# Substitutions in a nanobody against a Piwi domain-containing protein

The target is a Piwi domain-containing protein from Mesangiospermae: MLQMEKKPAIPLMSRVPIPTMILGMDVSHGSPGRDLPSVAAVVSSLGWPLISRYRASVCTQSPRLEMIDSLFKPEGDDDRGLIRELIEGFGNSCRKLPQQIIIFRDGVSEGQFTQVLNIELQQIIEACKFLQCN

The starting nanobody, numbered sequentially along its chain: DVQLVESGGGLVQPGGSLRLSCAASGDTSGLAIMGWYRQAPGKQRELVATIILYYTTNYADSVKGRFTISRDNAKNTVYLQMNSLRPEDTAVYYCNAQSYLYGSPPADYWGQGTLVTVSS

In silico complex, binder last:
Amino acid sequence: MLQMEKKPAIPLMSRVPIPTMILGMDVSHGSPGRDLPSVAAVVSSLGWPLISRYRASVCTQSPRLEMIDSLFKPEGDDDRGLIRELIEGFGNSCRKLPQQIIIFRDGVSEGQFTQVLNIELQQIIEACKFLQCN
Amino acid sequence: DVQLVESGGGLVQPGGSLRLSCAASGDTSGLAIMGWYRQAPGKQRELVATIILYYTTNYADSVKGRFTISRDNAKNTVYLQMNSLRPEDTAVYYCNAQSYLYGSPPADYWGQGTLVTVSS
């Protein structure tokens, strides 16, 4: 008997069929002493409960800025931020919007962790609210 | 290091308006939160308004609907538009900026303050 199907990456979460998007985030900084833009990278899962496809979005930002500043970018009735694109990608792929978002954030020191996460979370919350109202 | 310079304070009658400005200079790449605090004589410094990154604003309940914070990204300048001023708004107003740079601890910067007096 061959097992040909991929298993969910988070098996315990699949006991309840809650559409869940997995989000990975990191910021890459240039070499010390160089004033090059930093690069924010955000990767999301596109499916549930089979988490076998991903989409990545990247954006440049101010040199050495530790938090991602482009997750929510409102412009009139539009949002040019990274999170709206990824949520829509998940929705198009799964034919359901995510009901939960699990975030893995890399590269933040323990001393900055709470502040950076709170600011990034606020952007994600605002992007979700904006999408619901528009 | 970041230096913050406030301007726009003064004497105004109740019901009047003032616009405060805070210009940031120096290593401004990491400025994520900017805001205004105030301290009246004999009182503790209190939050008035913050702007997170470029657009997420928070206000003290005592100023909601009367004060507006905004940020000009190109000039690294934050503004506080104060309308419908009351005598209890009399205080020294301080600009604050919080910096989050890779490889450094978080940093908190303050201006020297600008006096706002609201009196008949």

Every structure and binding outcome here is a computational prediction, not a measurement.

1. We begin in CDR1 with Ser29Gln + Gly30Met, which is predicted to weaken binding greatly. Originally, Ser29 only grazes the target loop from Ser62 to Leu65, and Gly30 grazes target Leu65. The variant has no reliable bound structure, so we can only infer that the longer side chains crowd this loop or that CDR1 needs glycine's flexibility.

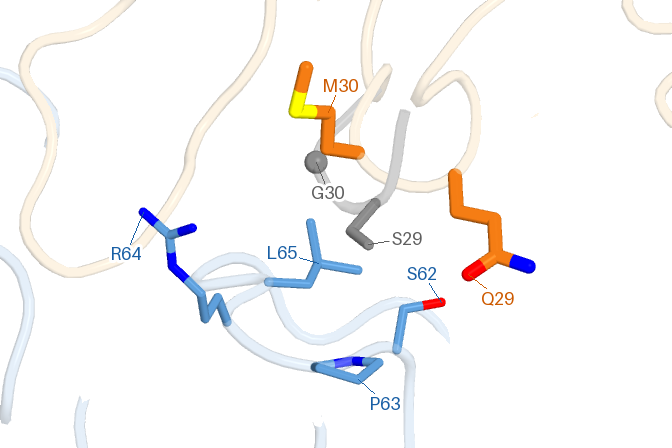
Ser29Gln + Gly30Met beside target Ser62, Pro63, Arg64 and Leu65, with old side chains gray, new ones orange and target residues blue. Each close-up shows one of several predicted models, with close polar atoms joined by dashes; some don't hold up in repeat predictions, and the text doesn't count them.

2. Asp27Glu + Leu53His gives a large predicted loss. In the starting design, still the current lead, Asp27 of CDR1 forms a salt bridge with target Arg64, while Leu53 of CDR2 rests against target Asp69, Ile119 and Gln123. The variant cannot be placed with confidence. Glutamate keeps the charge but lengthens its reach, and histidine introduces a polar ring; either may fit poorly.

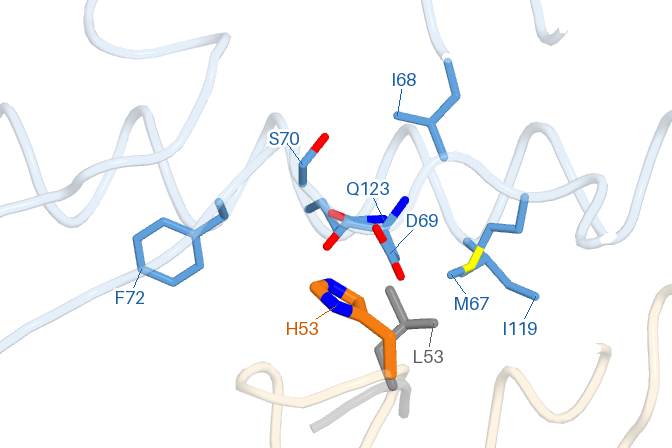
Leu53His with target Met67, Asp69, Ile119 and Gln123.

3. With Thr56Val + Ser104Arg, the modelled interface improves. In CDR2, replacing threonine's hydroxyl with a methyl shifts the contact from target Gln122 to Glu126 along a helix. In CDR3, Arg104 keeps serine's backbone hydrogen bond to target Gln112. Binder Ile52 also gains contact with target Gln122, and binder Tyr100 with target Ile119, suggesting a closer fit. This pair becomes the current lead.

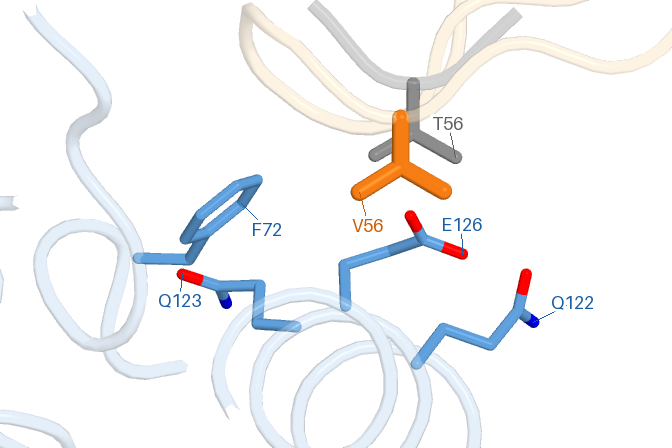
Thr56Val with target Phe72, Gln122, Gln123 and Glu126.

4. Next is Tyr55Phe + Leu101Gln, and predicted affinity is lower. Tyr55 in CDR2 covers target Phe72, Lys73 and Pro74, whereas Phe55 here touches only Phe72. In CDR3, Gln101 makes a backbone hydrogen bond to target Gln112 but gives up leucine's contact with target Arg64, perhaps because an amide suits arginine's hydrocarbon stem less well. The helix contacts just gained also disappear.

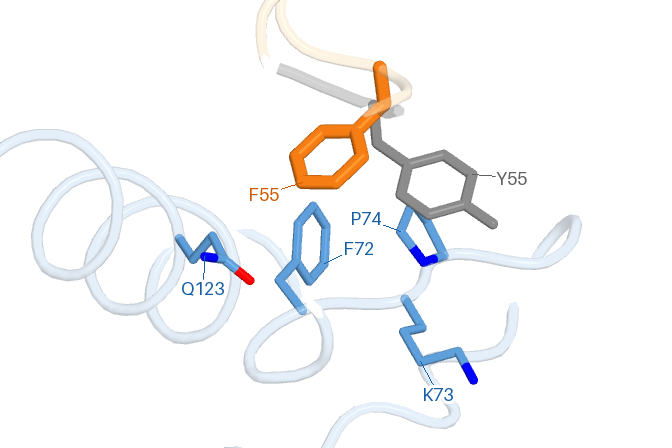
Tyr55Phe with target Phe72, Lys73 and Pro74.

5. For Tyr55Phe + Tyr100Met, predicted binding is sharply reduced. In the current lead, Tyr100 of CDR3 pairs its backbone with that of target Glu66 and lies against target Met67, Gln115 and Ile119, bridging loop and helix. No dependable complex emerges for the variant. Flexible methionine may replace that broad ring poorly, although position 55 also loses its hydroxyl.

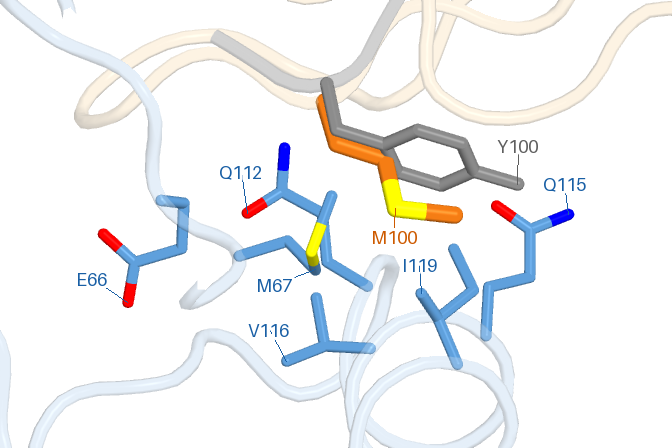
Tyr100Met with target Glu66, Met67, Gln115 and Ile119.

6. Asp27Glu + Pro106Ile is predicted to weaken binding. In CDR3, Ile106 keeps proline's contact with target Gln112 and adds Gln115. Glu27, however, has no lasting partner, so the salt bridge to target Arg64 is gone. Keeping the charge may not be enough, though losing proline's rigidity could also contribute.

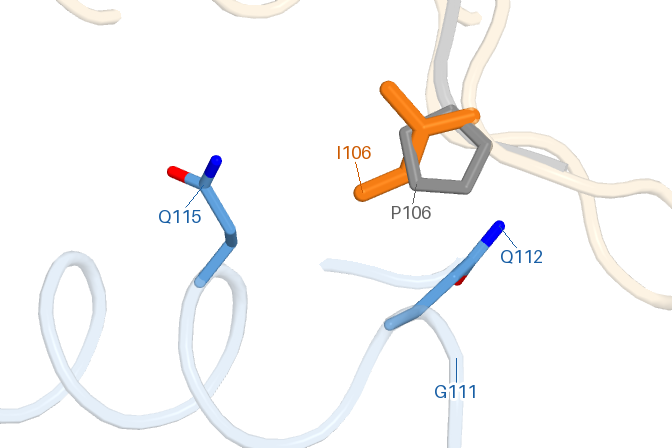
Pro106Ile with target Gly111, Gln112 and Gln115.

7. Leu53Tyr + Tyr100Ile brings a large predicted loss, with no trustworthy binding arrangement. A bulky ring replaces the leucine lying against target Asp69, Ile119 and Gln123, while a shorter, branched side chain replaces the ring spanning target Met67 and the helix. Crowding at the first site and a gap at the second are both plausible.

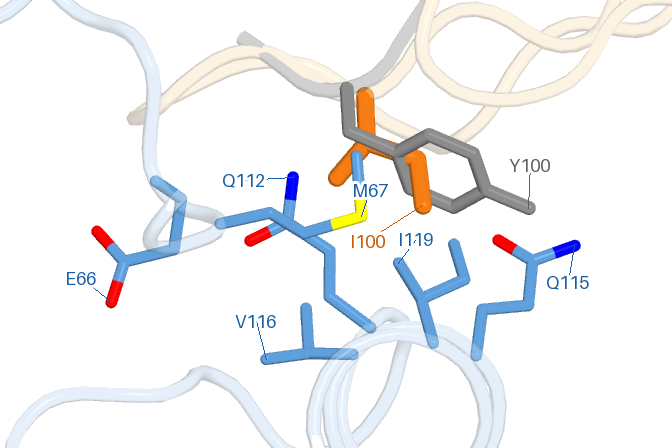
Tyr100Ile with target Glu66, Met67, Gln115 and Ile119.

8. The modelled interface deteriorates with Tyr54Arg + Tyr55Trp, both in CDR2. Tyr54 rests on target Asp69, but Arg54 hardly reaches it despite the opposite charge. Trp55 touches the same target Phe72, Lys73 and Pro74 as tyrosine, so the larger ring finds no new partner. Binder Arg104 also comes near target Arg64, a possible repulsion.

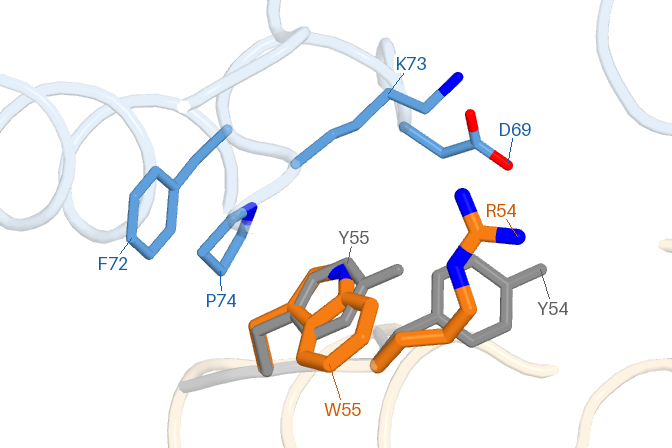
Tyr54Arg + Tyr55Trp with target Asp69, Phe72, Lys73 and Pro74.

9. Leu53Ser + Tyr102His is predicted to strengthen binding. Ser53 gives up leucine's contacts with target Ile119 and Gln123, but stays against target Asp69 and hydrogen-bonds to its backbone. In CDR3, His102 keeps tyrosine's contacts with target His29 and Glu66 and its backbone pairing with target Arg64, trading packing against Arg64 for a hydrogen bond to Glu66. Binder Asn58 also gains a hydrogen bond to target Gln122. Smaller, polar side chains seem to suit these loop sites, and both join the current lead.

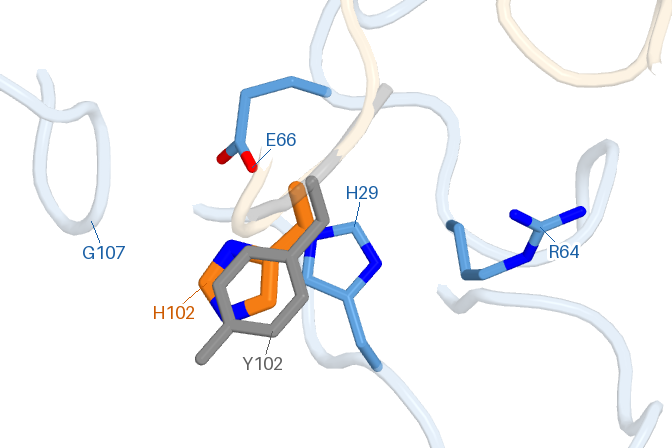
Tyr102His with target His29, Arg64, Glu66 and Gly107.

10. With Ile33Val + Tyr55Phe, predicted affinity is higher. In CDR1, Ile33 only brushes target Ile119, yet the smaller Val33 settles against it. Phe55 retains target Phe72, Lys73 and Pro74, so the hydroxyl looks dispensable in this setting. Binder Tyr100 gains a hydrogen bond to target Gln115, and binder Pro106 reaches target Gly111. We cannot credit either substitution alone, and we carry both forward.

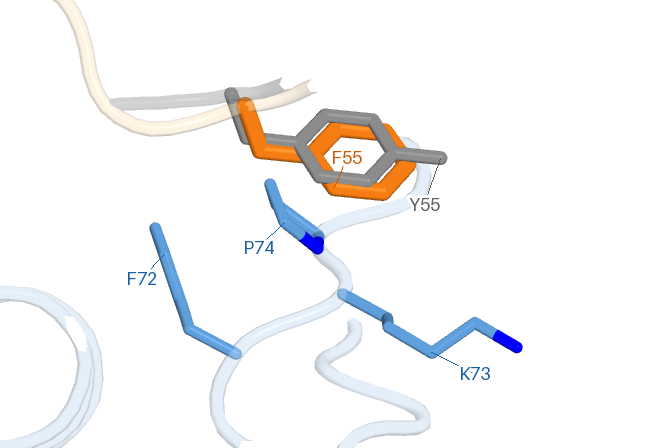
Tyr55Phe with target Phe72, Lys73 and Pro74.

11. Ser29Asn + Ser53Trp is predicted to weaken binding severely. Ser29 only skirts the target loop from Ser62 to Leu65, while Ser53 hydrogen-bonds to the backbone of target Asp69. The variant's placement is too uncertain to give contacts. Like histidine and tyrosine, tryptophan may be too bulky for position 53, though each ring comes with a second substitution.

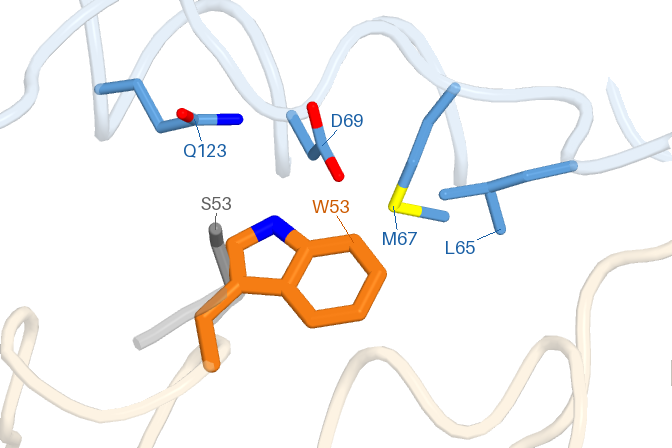
Ser53Trp with target Leu65, Met67, Asp69 and Gln123.

12. Ser53Leu + His102Tyr restores two starting residues, and predicted binding is greatly reduced. Leu53 regains target Ile119 and Gln123, and Tyr102 again lies against target Arg64, but their predecessors' hydrogen bonds to target Asp69 and Glu66 vanish. Binder Ile52 and Val56 also lose target Gln123. Together with variant 9, this favors the serine and histidine as a pair.

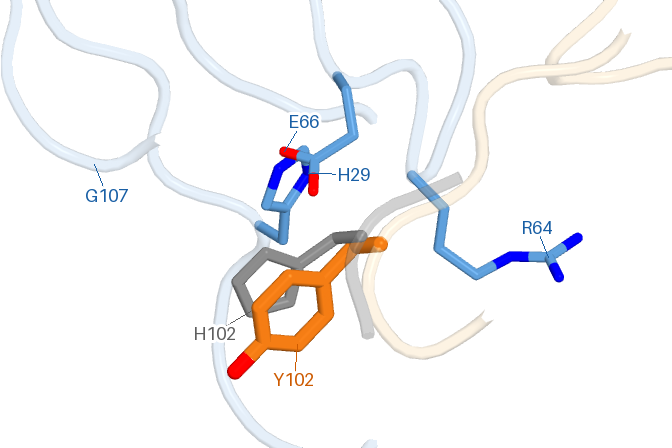
His102Tyr with target His29, Arg64, Glu66 and Gly107.

13. Phe55Tyr + Leu101Tyr produces a large predicted loss. Tyr55 still covers target Phe72, Lys73 and Pro74, and Tyr101 keeps leucine's contact with target Arg64 and backbone hydrogen bond to target Gln112, so their own contacts do not explain it. Elsewhere, binder Asp27 loses its salt bridge to target Arg64, binder Ile52 leaves target Met67, and binder Tyr100 leaves target Gln112. The ring at 101 may disturb that arginine.

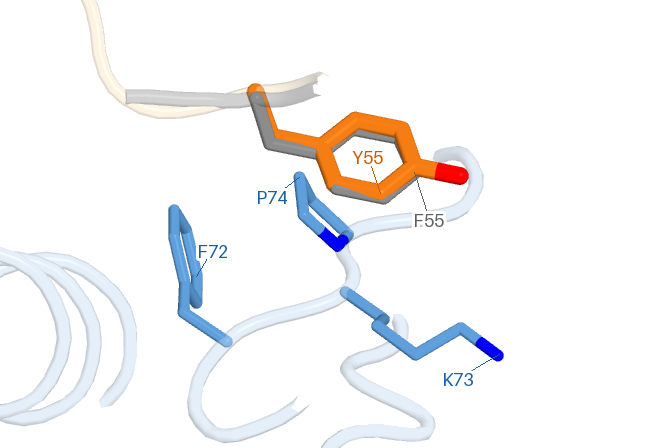
Phe55Tyr with target Phe72, Lys73 and Pro74.

14. The modelled interface deteriorates sharply with Ser53Asp + Phe55Leu. Asp53 loses serine's hydrogen bond and puts a negative charge beside target Asp69, which probably repels it. Leu55 keeps target Lys73 and Pro74 but loses Phe72, the ring's aromatic partner. Binder Asn58 also loses its hydrogen bond to target Gln122.

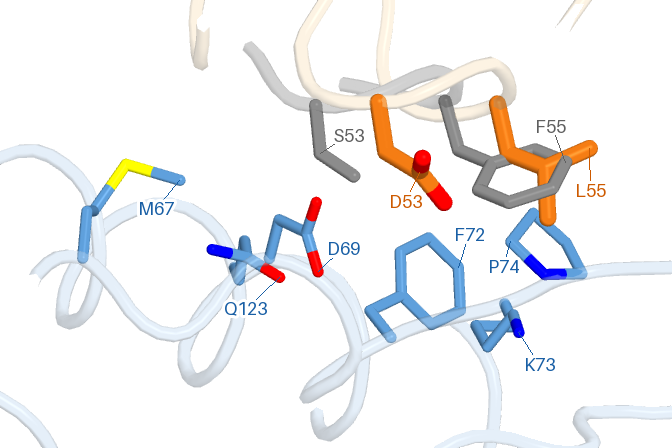
Ser53Asp + Phe55Leu with target Asp69, Phe72, Lys73 and Pro74.

15. For Phe55Leu + Tyr100Val, predicted affinity is lower. Leu55 keeps target Phe72 but moves from Lys73 and Pro74 toward Gln122, Gln123 and Glu126. Val100 preserves the backbone pairing with target Glu66 and the contact with Gln112, yet loses Gln115, Val116 and Ile119, including the hydrogen bond to Gln115. Valine appears too short to cover this helix face.

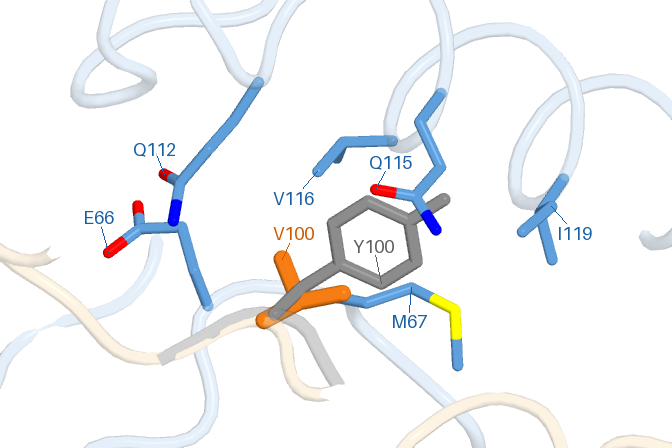
Tyr100Val with target Glu66, Gln112, Gln115, Val116 and Ile119.

16. Val56Phe + Tyr100Leu gives a large predicted loss. Phe56 keeps target Gln122 and Glu126 and swaps Gln123 for Phe72. Meanwhile binder Ile52 loses target Met67, Gln122 and Gln123, perhaps displaced by the new ring. Leu100 retains the backbone pairing and touches target Met67, Gln115 and Val116, but misses Gln112 and Ile119 and lacks tyrosine's hydrogen-bonding hydroxyl.

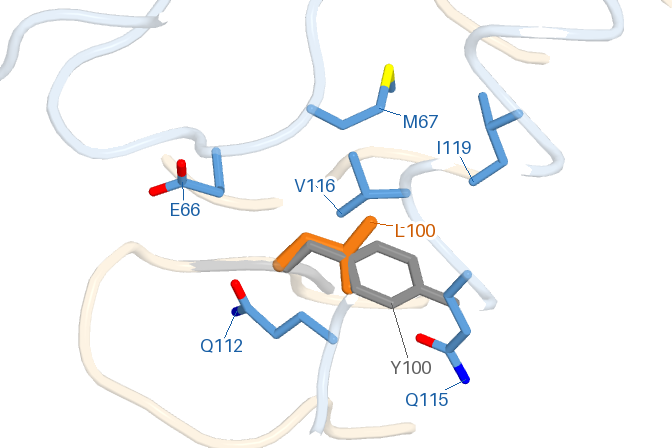
Tyr100Leu with target Glu66, Met67, Gln115, Val116 and Ile119.

The best design overall is variant 10, carrying Ile33Val + Leu53Ser + Tyr55Phe + Thr56Val + Tyr102His + Ser104Arg. Its interface is modelled with confidence, and its predicted binding is much improved over the start.

Its sequence is: DVQLVESGGGLVQPGGSLRLSCAASGDTSGLAVMGWYRQAPGKQRELVATIISYFVTNYADSVKGRFTISRDNAKNTVYLQMNSLRPEDTAVYYCNAQSYLHGRPPADYWGQGTLVTVSS

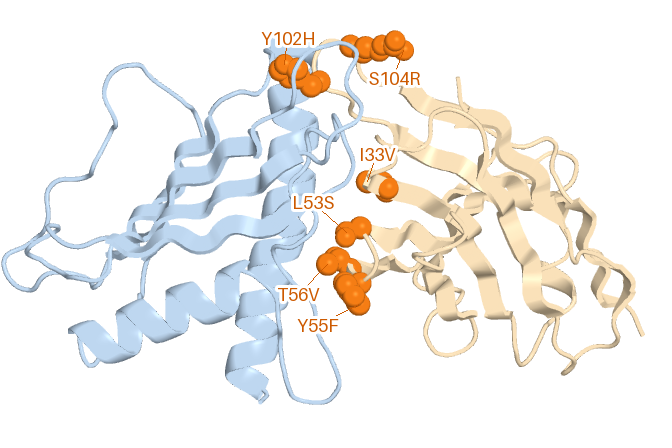
The whole final complex, with the target pale blue, the binder pale orange and side chains that differ from the start as orange spheres.

So what does this target want? Remember that the substitutions come in pairs, so single-position preferences are inferences. Along the target helix, the predictions favor compact hydrophobic side chains at binder positions 33, 52 and 56, covering target Ile119, Gln122, Gln123 and Glu126. They also favor tyrosine at 100, whose ring spans target Gln112 to Ile119 and whose hydroxyl can bond to Gln115.

Against the target loops, they favor a short acid at binder position 27 and leucine at 101 for target Arg64, histidine at 102 for target Glu66, serine at 53 for the backbone of target Asp69, and phenylalanine at 55 for target Phe72, Lys73 and Pro74. The backbones of binder residues 100 and 102 pair with target Glu66 and Arg64, and those of 101 and 104 bond to target Gln112.

In the binder, the predictions argue against larger residues at 29 and 30, a longer acid at 27, rings or negative charge at 53, rings at 56 or 101, and non-aromatic replacements at 55 or 100.